Target, the ENTH domain of Schizosaccharomyces pombe Epsin-1: NFSKGYTDTQIKVRNATTNDSWGPSGTAMAEIAELTYDQNEMLEVMDIIDRRLNDKGKNWRHVFKSLSLLEYCLHNGSENVVRWAKDNIYIITTLREFVYVDDNGHDQGQNVRTKAKEITSLLEDEHALKEAR

Starting nanobody: QVQLQESGGGLVQAGGSLRLSCTTSGRTLIGFAISWFRQAPGEEREFVGAIDVLLGSTYYADSVKGRFTISRDNAKNTFYLQMNSLKTEDTAVYYCAANDDPRYYKDPDKYDYWGQGTQVTVSS

Predicted complex (target, then binder):
């Protein structure tokens, strides 16, 4: 079986949502947000975000960074990102219950839960979203 | 495009506390490291601590670990350096700085945006 390789856009999103202890650069997130203005590129961005939002446990940084990138694109990207997020809001609302405690006893799932609550609130308040944009 | 302004410096007795503020404007700092550096007369700038704005992770130089804490105000574009158990060795001009690549949070040469500095003087 051959595996398909990732496109350049998918690679950019994967590089912005790694398990690395440091976050993606502002430049990297701005490039991704700009890509969302092209419909085909936006779908590639959302494909990787969707996949990483479904990660669990020790990959909490994939989830957290994908939520954070989604939030960035909700502010700085295409309105089609807003439409995607509203159509898929159940993925985000489910993450308000994400649980992961690391080997040092730190509740890293709290990072994910807090971000999910913030994004859900933004998407449910049309006036707040309009003001943020 | 990023503007940084420090405040809160002053004279404090050894063992005391002081909180510095770094107010930012111009653009979003998501994806930046915001750091504090300090410089005593005749010395090189020294890394004090940093926060990864996206992740909220904080990092500290060994000389201040346990005494200094970086935080941010969720409602404002302001970052804080809480300095406790101050020593005369902490006397310096303190700068906040912003770097668009959090990987290099310790390296002053990677910071493109700097405040003008605020003096902290710790008397014995």
């Amino acid at each position: 079986n051959f595996s398909k390789g990732y496109t350049d856009t998918q690679i950019k999103v994967r590089n912005a949502t790694t398990n690395d202890s440091w976050g993606p650069s502002g430049t990297a997130m701005a490039e991704i947000a700009e890509l969302t203005y092209d419909q085909n590129e936006m779908l590639e961005v959302m494909d990787i975000i969707d996949r990483r939002l479904n990660d669990k446990g020790k990959n909490w940084r994939h989830v957290f960074k994908s939520l954070s990138l989604l939030e960035y694109c909700l502010h700085n990207g295409s309105e089609n990102v807003v439409r995607w997020a509203k159509d898929n809001i159940y993925i985000i609302t489910t993450l308000r219950e994400f649980v992961y405690v690391d080997d040092n006893g730190h509740d890293q799932g709290q990072n994910v839960r807090t971000k999910a609550k913030e994004i859900t609130s933004l998407l449910e308040d049309e006036h707040a979203l309009k003001e943020a944009r | 495009q990023v503007q940084l302004q420090e405040s809160g410096g002053g004279l404090v007795q050894a063992g005391g506390s002081l909180r510095l503020s770094c107010t930012t404007s111009g653009r979003t700092l998501i994806g930046f490291a915001i750091s504090w550096f300090r410089q005593a007369p005749g010395e090189e700038r020294e890394f004090v601590g940093a926060i990864d704005v996206l992740l909220g992770s904080t990092y500290y130089a060994d000389s201040v670990k346990g005494r200094f804490t970086i935080s941010r105000d969720n409602a404002k574009n302001t970052f804080y350096l809480q300095m406790n158990s101050l020593k005369t060795e902490d006397t310096a001009v303190y700068y906040c700085a912003a770097n668009d690549d959090p990987r290099y949070y310790k390296d002053p040469d990677k910071y493109d945006y700097w405040g003008q500095g605020t003096q902290v003087t710790v008397s014995s």

The site combines a target loop, D20 to S25, with helical residues G26, T27, M29, W60, R61, F64, K65, S68, E71 and Y72. It offers nonpolar surfaces for packing and backbone groups for hydrogen bonding. Numbering is sequential along each chain, not by an antibody scheme.

All structures and outcomes here come from computed predictions, not measurements. Each variant is built on and compared with the template, the best design so far.

## Positions 52, 100 and 103

What does D52I+D100Q+R103Y do? Binder D52 hydrogen-bonds to the backbone of target G23, D100 bonds to target G26 and T27, and R103 rests against target W22.

Predicted binding is far weaker, and the nanobody cannot be placed reliably. Losing the aspartates' hydrogen bonds is a plausible cause, though no mutation is isolated.

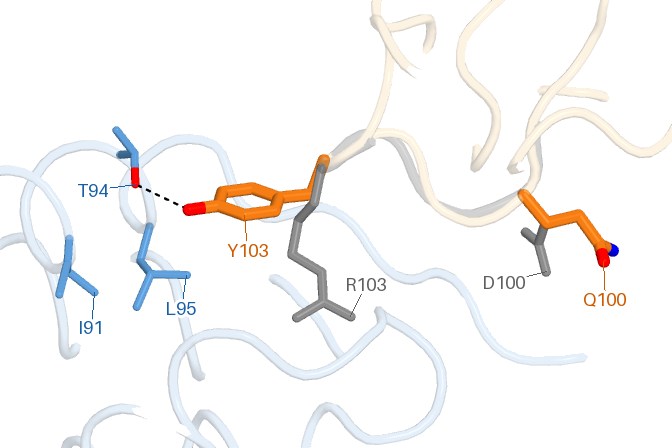
R103Y and D100Q near target I91, T94 and L95, with the template overlaid on the variant's pose (old side chains gray, new orange, target blue). Throughout, dashed lines are the polar contacts of just the one model drawn; the text counts only contacts that most of the models share.

## Positions 54, 100 and 103

How does L54R+D100Y+R103I fare? Alongside the same two CDR3 residues, it replaces binder L54, which lies against target P24 and S68.

The combination is predicted to be highly damaging and yields no dependable pose. A charge in a largely nonpolar spot, or a bulky ring against the target backbone, could be responsible.

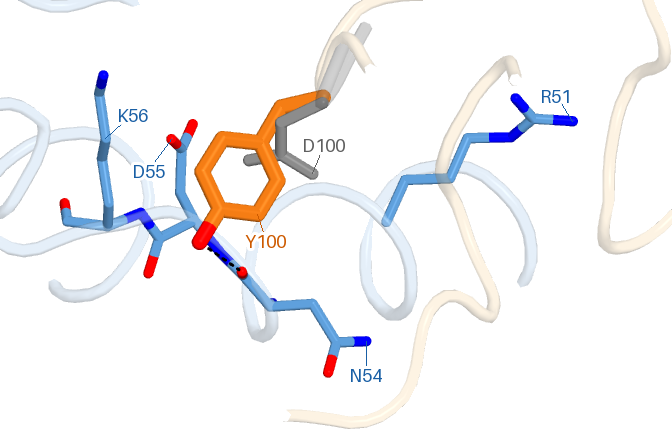
D100Y near target R51, N54, D55 and K56, with the template overlaid on the variant's pose.

## Position 57

Does S57T matter? Binder S57, in CDR2, only grazes target S21.

The mutation is predicted to be neutral, so the template stays. Threonine grazes the same residue, suggesting that its extra methyl group finds little to do.

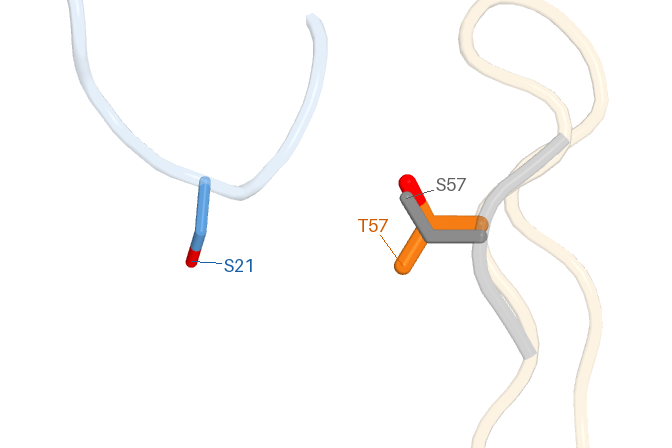
S57T beside target S21.

## Isoleucine at 54

What happens with L54I, which rearranges the binder side chain touching target P24 and S68?

It is predicted to weaken binding, and its contacts are too uncertain to read. Branching closer to the backbone may fit less well in this template.

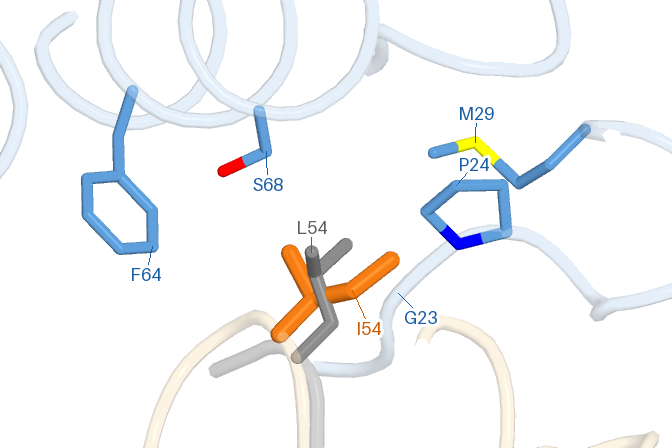
L54I among target G23, P24, M29, F64 and S68.

## Positions 52, 57 and 100

What follows from D52Y+S57H+D100Y? Aromatic rings replace the binder serine near target S21 and the aspartates that bond to target G23, G26 and T27.

This is a much poorer predicted binder, with no trustworthy placement. The rings may be too large for positions so close to the target backbone.

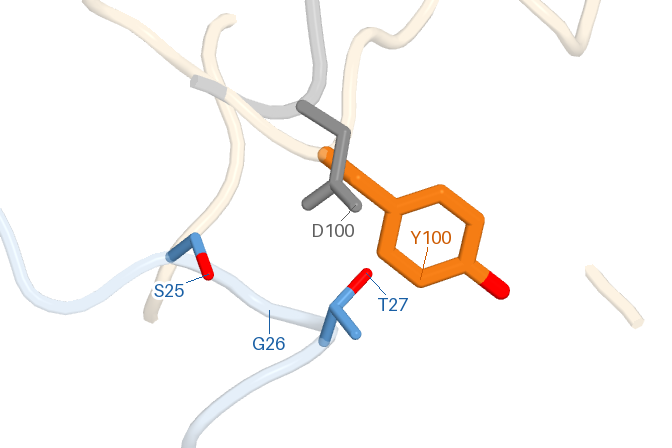
D100Y beside target S25, G26 and T27.

## Positions 55, 57, 100 and 103

What about L55W+S57T+D100N+R103Q? Binder L55 nestles among target W22, G23, F64 and K65. The other three meet target S21, G26 and T27, and W22, respectively.

The variant is predicted to be strongly deleterious, and its pose is unresolved. Tryptophan may crowd the leucine's niche, and asparagine may accept hydrogen bonds less well than aspartate, but these effects cannot be separated.

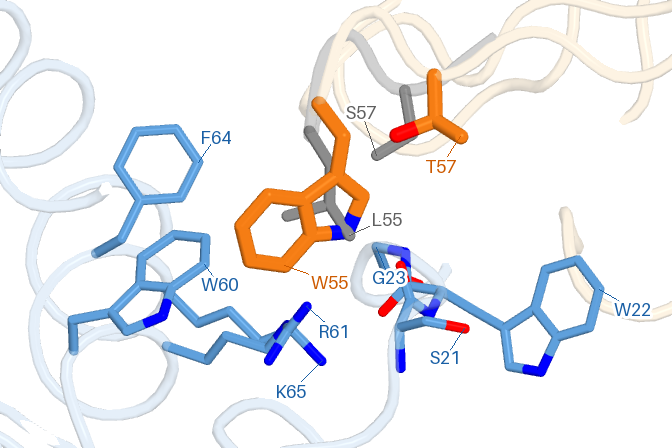
L55W and S57T with target S21, W22, W60, F64 and K65.

## Tryptophan at 54

How does L54W compare with the leucine lying against target P24 and S68?

Predicted binding is weaker, with no reliable contacts to inspect. The indole ring may need more room than this position offers.

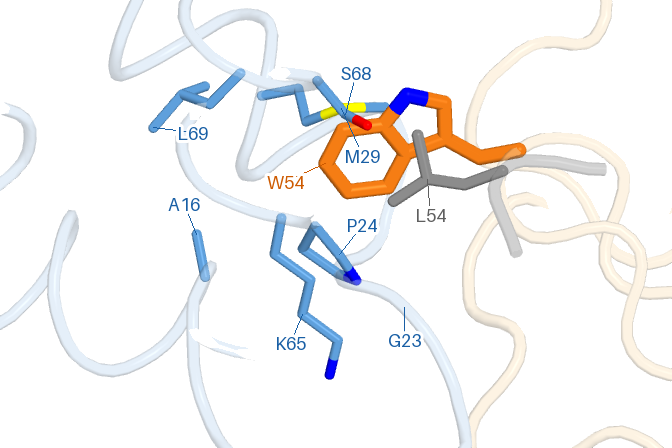
L54W among target P24, M29, K65, S68 and L69.

## Positions 55, 57 and 100

What is the effect of L55I+S57Q+D100S? It alters the binder leucine between target W22 and K65, the serine near target S21, and the aspartate bonded to target G26 and T27.

The set is predicted to be tolerated, and the starting design remains the template. I55 loses target K65, Q57 brushes target S21 and W22, and S100 bonds only through its backbone to target G26. Binder I30 and R103 stop packing against target M29 and W22, but binder L54 and D52 pick up those partners, and binder Y59 bonds to target S21. Gains and losses appear to cancel.

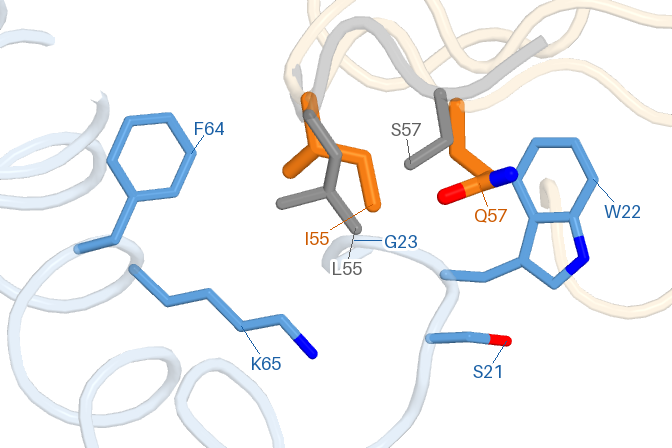
L55I and S57Q with target S21, W22, G23, F64 and K65.

## Methionine at 55

What does L55M do alone, where leucine touches target W22, G23, F64 and K65?

It is predicted to strengthen binding greatly, and this variant becomes the template. M55 keeps those partners and reaches target W60 and R61, while binder L54 gains target F64. A long, flexible, unbranched side chain probably extends where leucine and isoleucine cannot, without the bulk of a ring.

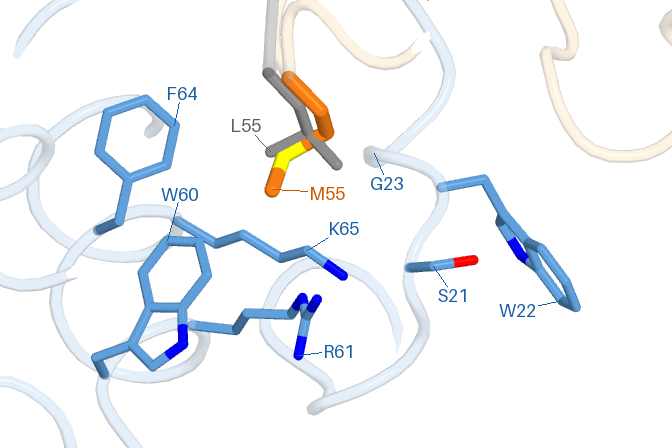
L55M among target W22, G23, W60, R61, F64 and K65.

## Positions 52, 55, 100 and 103

Where does D52L+M55F+D100H+R103V lead? It replaces the methionine just described, both backbone-binding aspartates, and the arginine against target W22.

Predicted binding is much weaker, and no convincing pose emerges. Lost hydrogen bonds and a rigid ring at binder position 55 could both contribute.

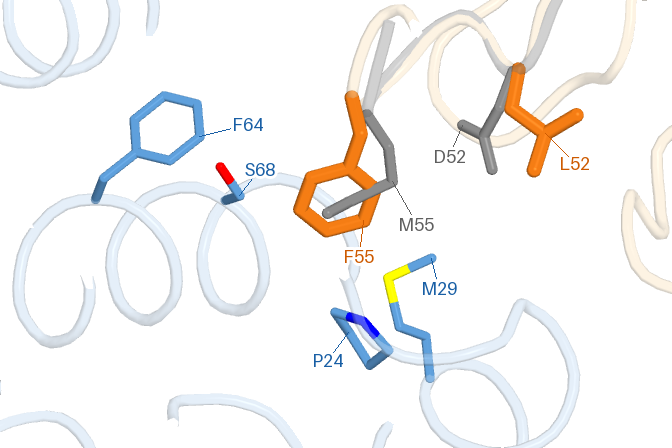
M55F and D52L near target P24, M29, F64 and S68, with the template overlaid on the variant's pose.

## Positions 30, 54 and 57

How do I30M+L54I+S57T behave together? In the template, I30 skims target G26 and M29, L54 contacts target P24, F64 and S68, and S57 grazes target S21.

The result is a better predicted binder, and all three mutations carry forward. M30 packs against target Y72, I54 lies against target P24 and M29, and T57 has no lasting contact. L54I alone is predicted to be deleterious in the starting design, so either its new neighbors change its fit or the other mutations outweigh its cost.

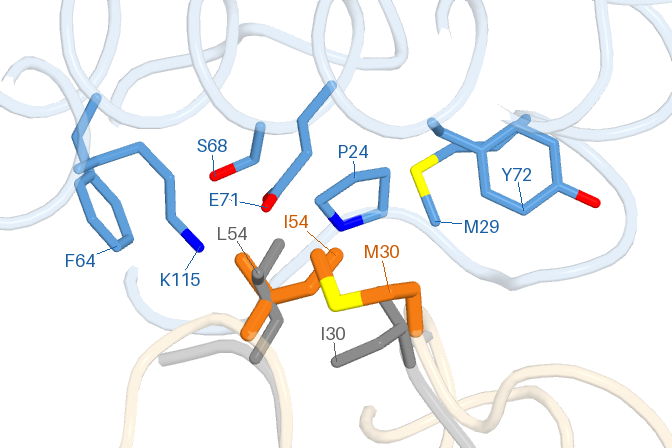
L54I and I30M with target P24, M29, F64, S68 and Y72.

## Positions 103, 104 and 112

What comes of R103S+Y104R+D112Q? Of these CDR3 residues, only R103 consistently touches the target, at W22.

Predicted binding is about the same, and the template is kept. S103 still meets target W22, while R104 and Q112 find no steady partner. Binder P102 gains target S25, perhaps offsetting binder D100's loss of bonds to the target backbone. Arginine at 103 seems dispensable here.

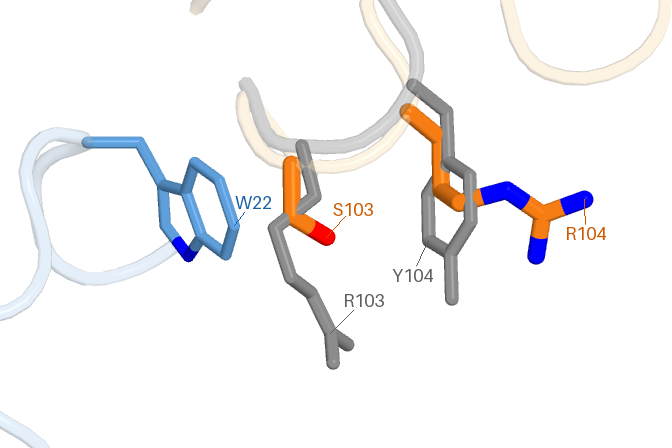
R103S and Y104R near target W22.

## Positions 99, 107 and 109

What does N99I+D107E+D109E do, given that none of these binder residues steadily touches the target?

It is predicted to be beneficial and becomes the template. The new residues also stay off the target, and binder D100 loses its packing against target T27. The contacts do not explain the gain, though an effect on CDR3 shape is possible.

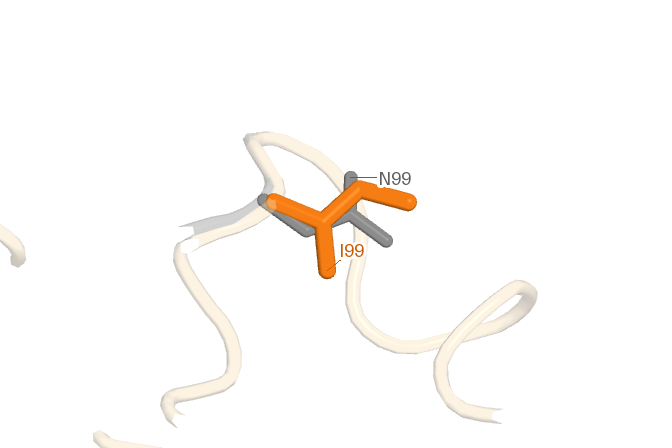
N99I, with no target residue close enough to draw.

## Positions 30, 57 and 109

How does M30A+T57S+E109D turn out? In this template, M30 only brushes target G26, M29, S68, E71 and Y72, T57 grazes target S21, and E109 has no regular partner.

The variant is predicted to be neutral and is not adopted. A30 still skims target G26, M29 and Y72, while S57 and D109 make no lasting contact. A long side chain at 30 may therefore add little in this setting.

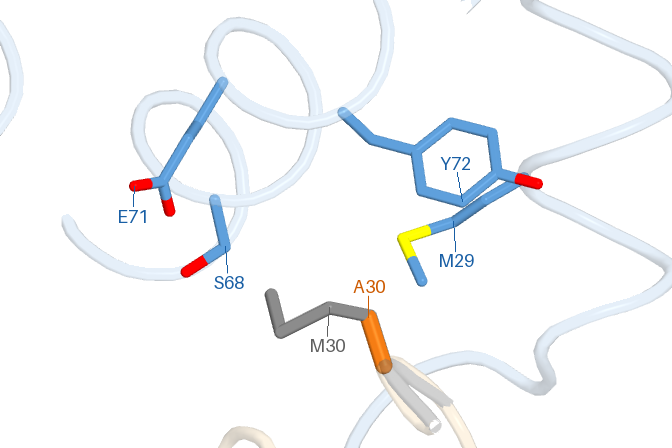
M30A near target M29, S68, E71 and Y72.

## Positions 28, 104, 105 and 108

What results from T28S+Y104R+Y105R+P108I? Binder T28 lightly touches target Y72, and the three CDR3 residues have no steady target contact.

The combination is predicted to be advantageous and is carried forward. R105 settles against target W22, while S28, R104 and I108 lack stable contacts. Binder D52 also gains target W22, binder M30 packs against target S68, and binder T57 bonds to the backbone of target S21. Arginine pairs well with aromatic rings, which may help, but no variant isolates Y105R.

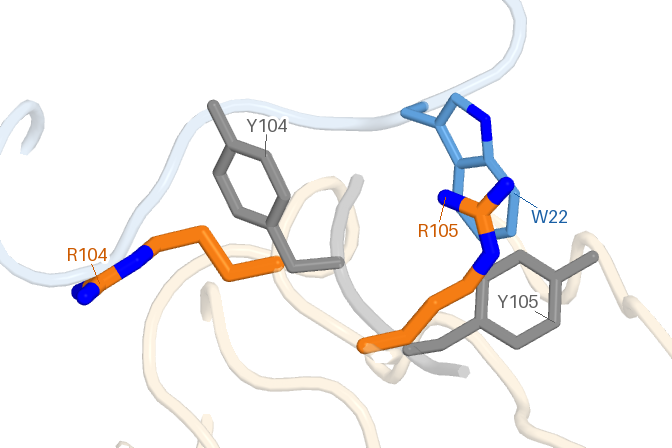
Y105R and Y104R near target W22.

## The resulting design

This last variant is the best overall, with far stronger predicted binding than the start and a confidently modelled interface. It carries T28S+I30M+L54I+L55M+S57T+N99I+Y104R+Y105R+D107E+P108I+D109E.

Final sequence: QVQLQESGGGLVQAGGSLRLSCTTSGRSLMGFAISWFRQAPGEEREFVGAIDVIMGTTYYADSVKGRFTISRDNAKNTFYLQMNSLKTEDTAVYYCAAIDDPRRRKEIEKYDYWGQGTQVTVSS

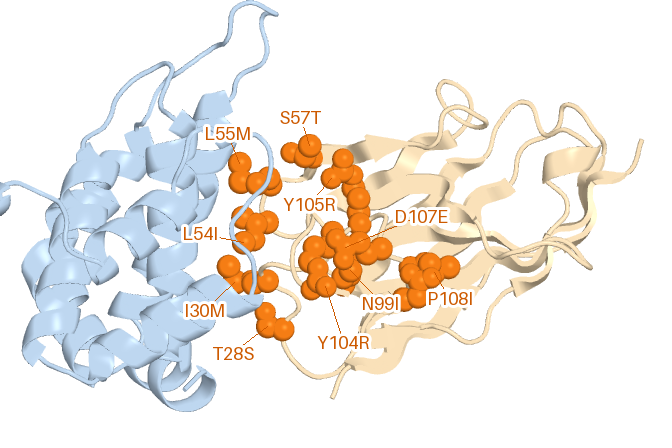
The final complex, with the target pale blue, the binder pale orange, and side chains that differ from the start as orange spheres.

## What the target wants

The predictions most clearly favor a slender, flexible hydrophobic side chain at binder position 55, where methionine spans target W22, G23, W60, R61, F64 and K65. They also appear to favor surrounding target W22, which the final binder further contacts through D52, T57, Y59, P102, R103 and R105. Binder R103 additionally forms a salt bridge with target D20, although it sits near the like charge of target K65.

Small hydrogen-bonding residues seem to suit binder positions 52 and 100, facing the target backbone at G23, G26 and T27. Aspartate is retained at both, with serine at 100 tolerated in one combination. Position 54 favors a medium aliphatic residue against target P24, with isoleucine's fit depending on context, while positions 30 and 57 are more permissive.

The predictions argue against tryptophan at 54. Less certainly, because these mutations only appear in combinations, they also disfavor arginine at 54, aromatic rings at 55, hydrophobic replacements at 52, and amides or rings at 100.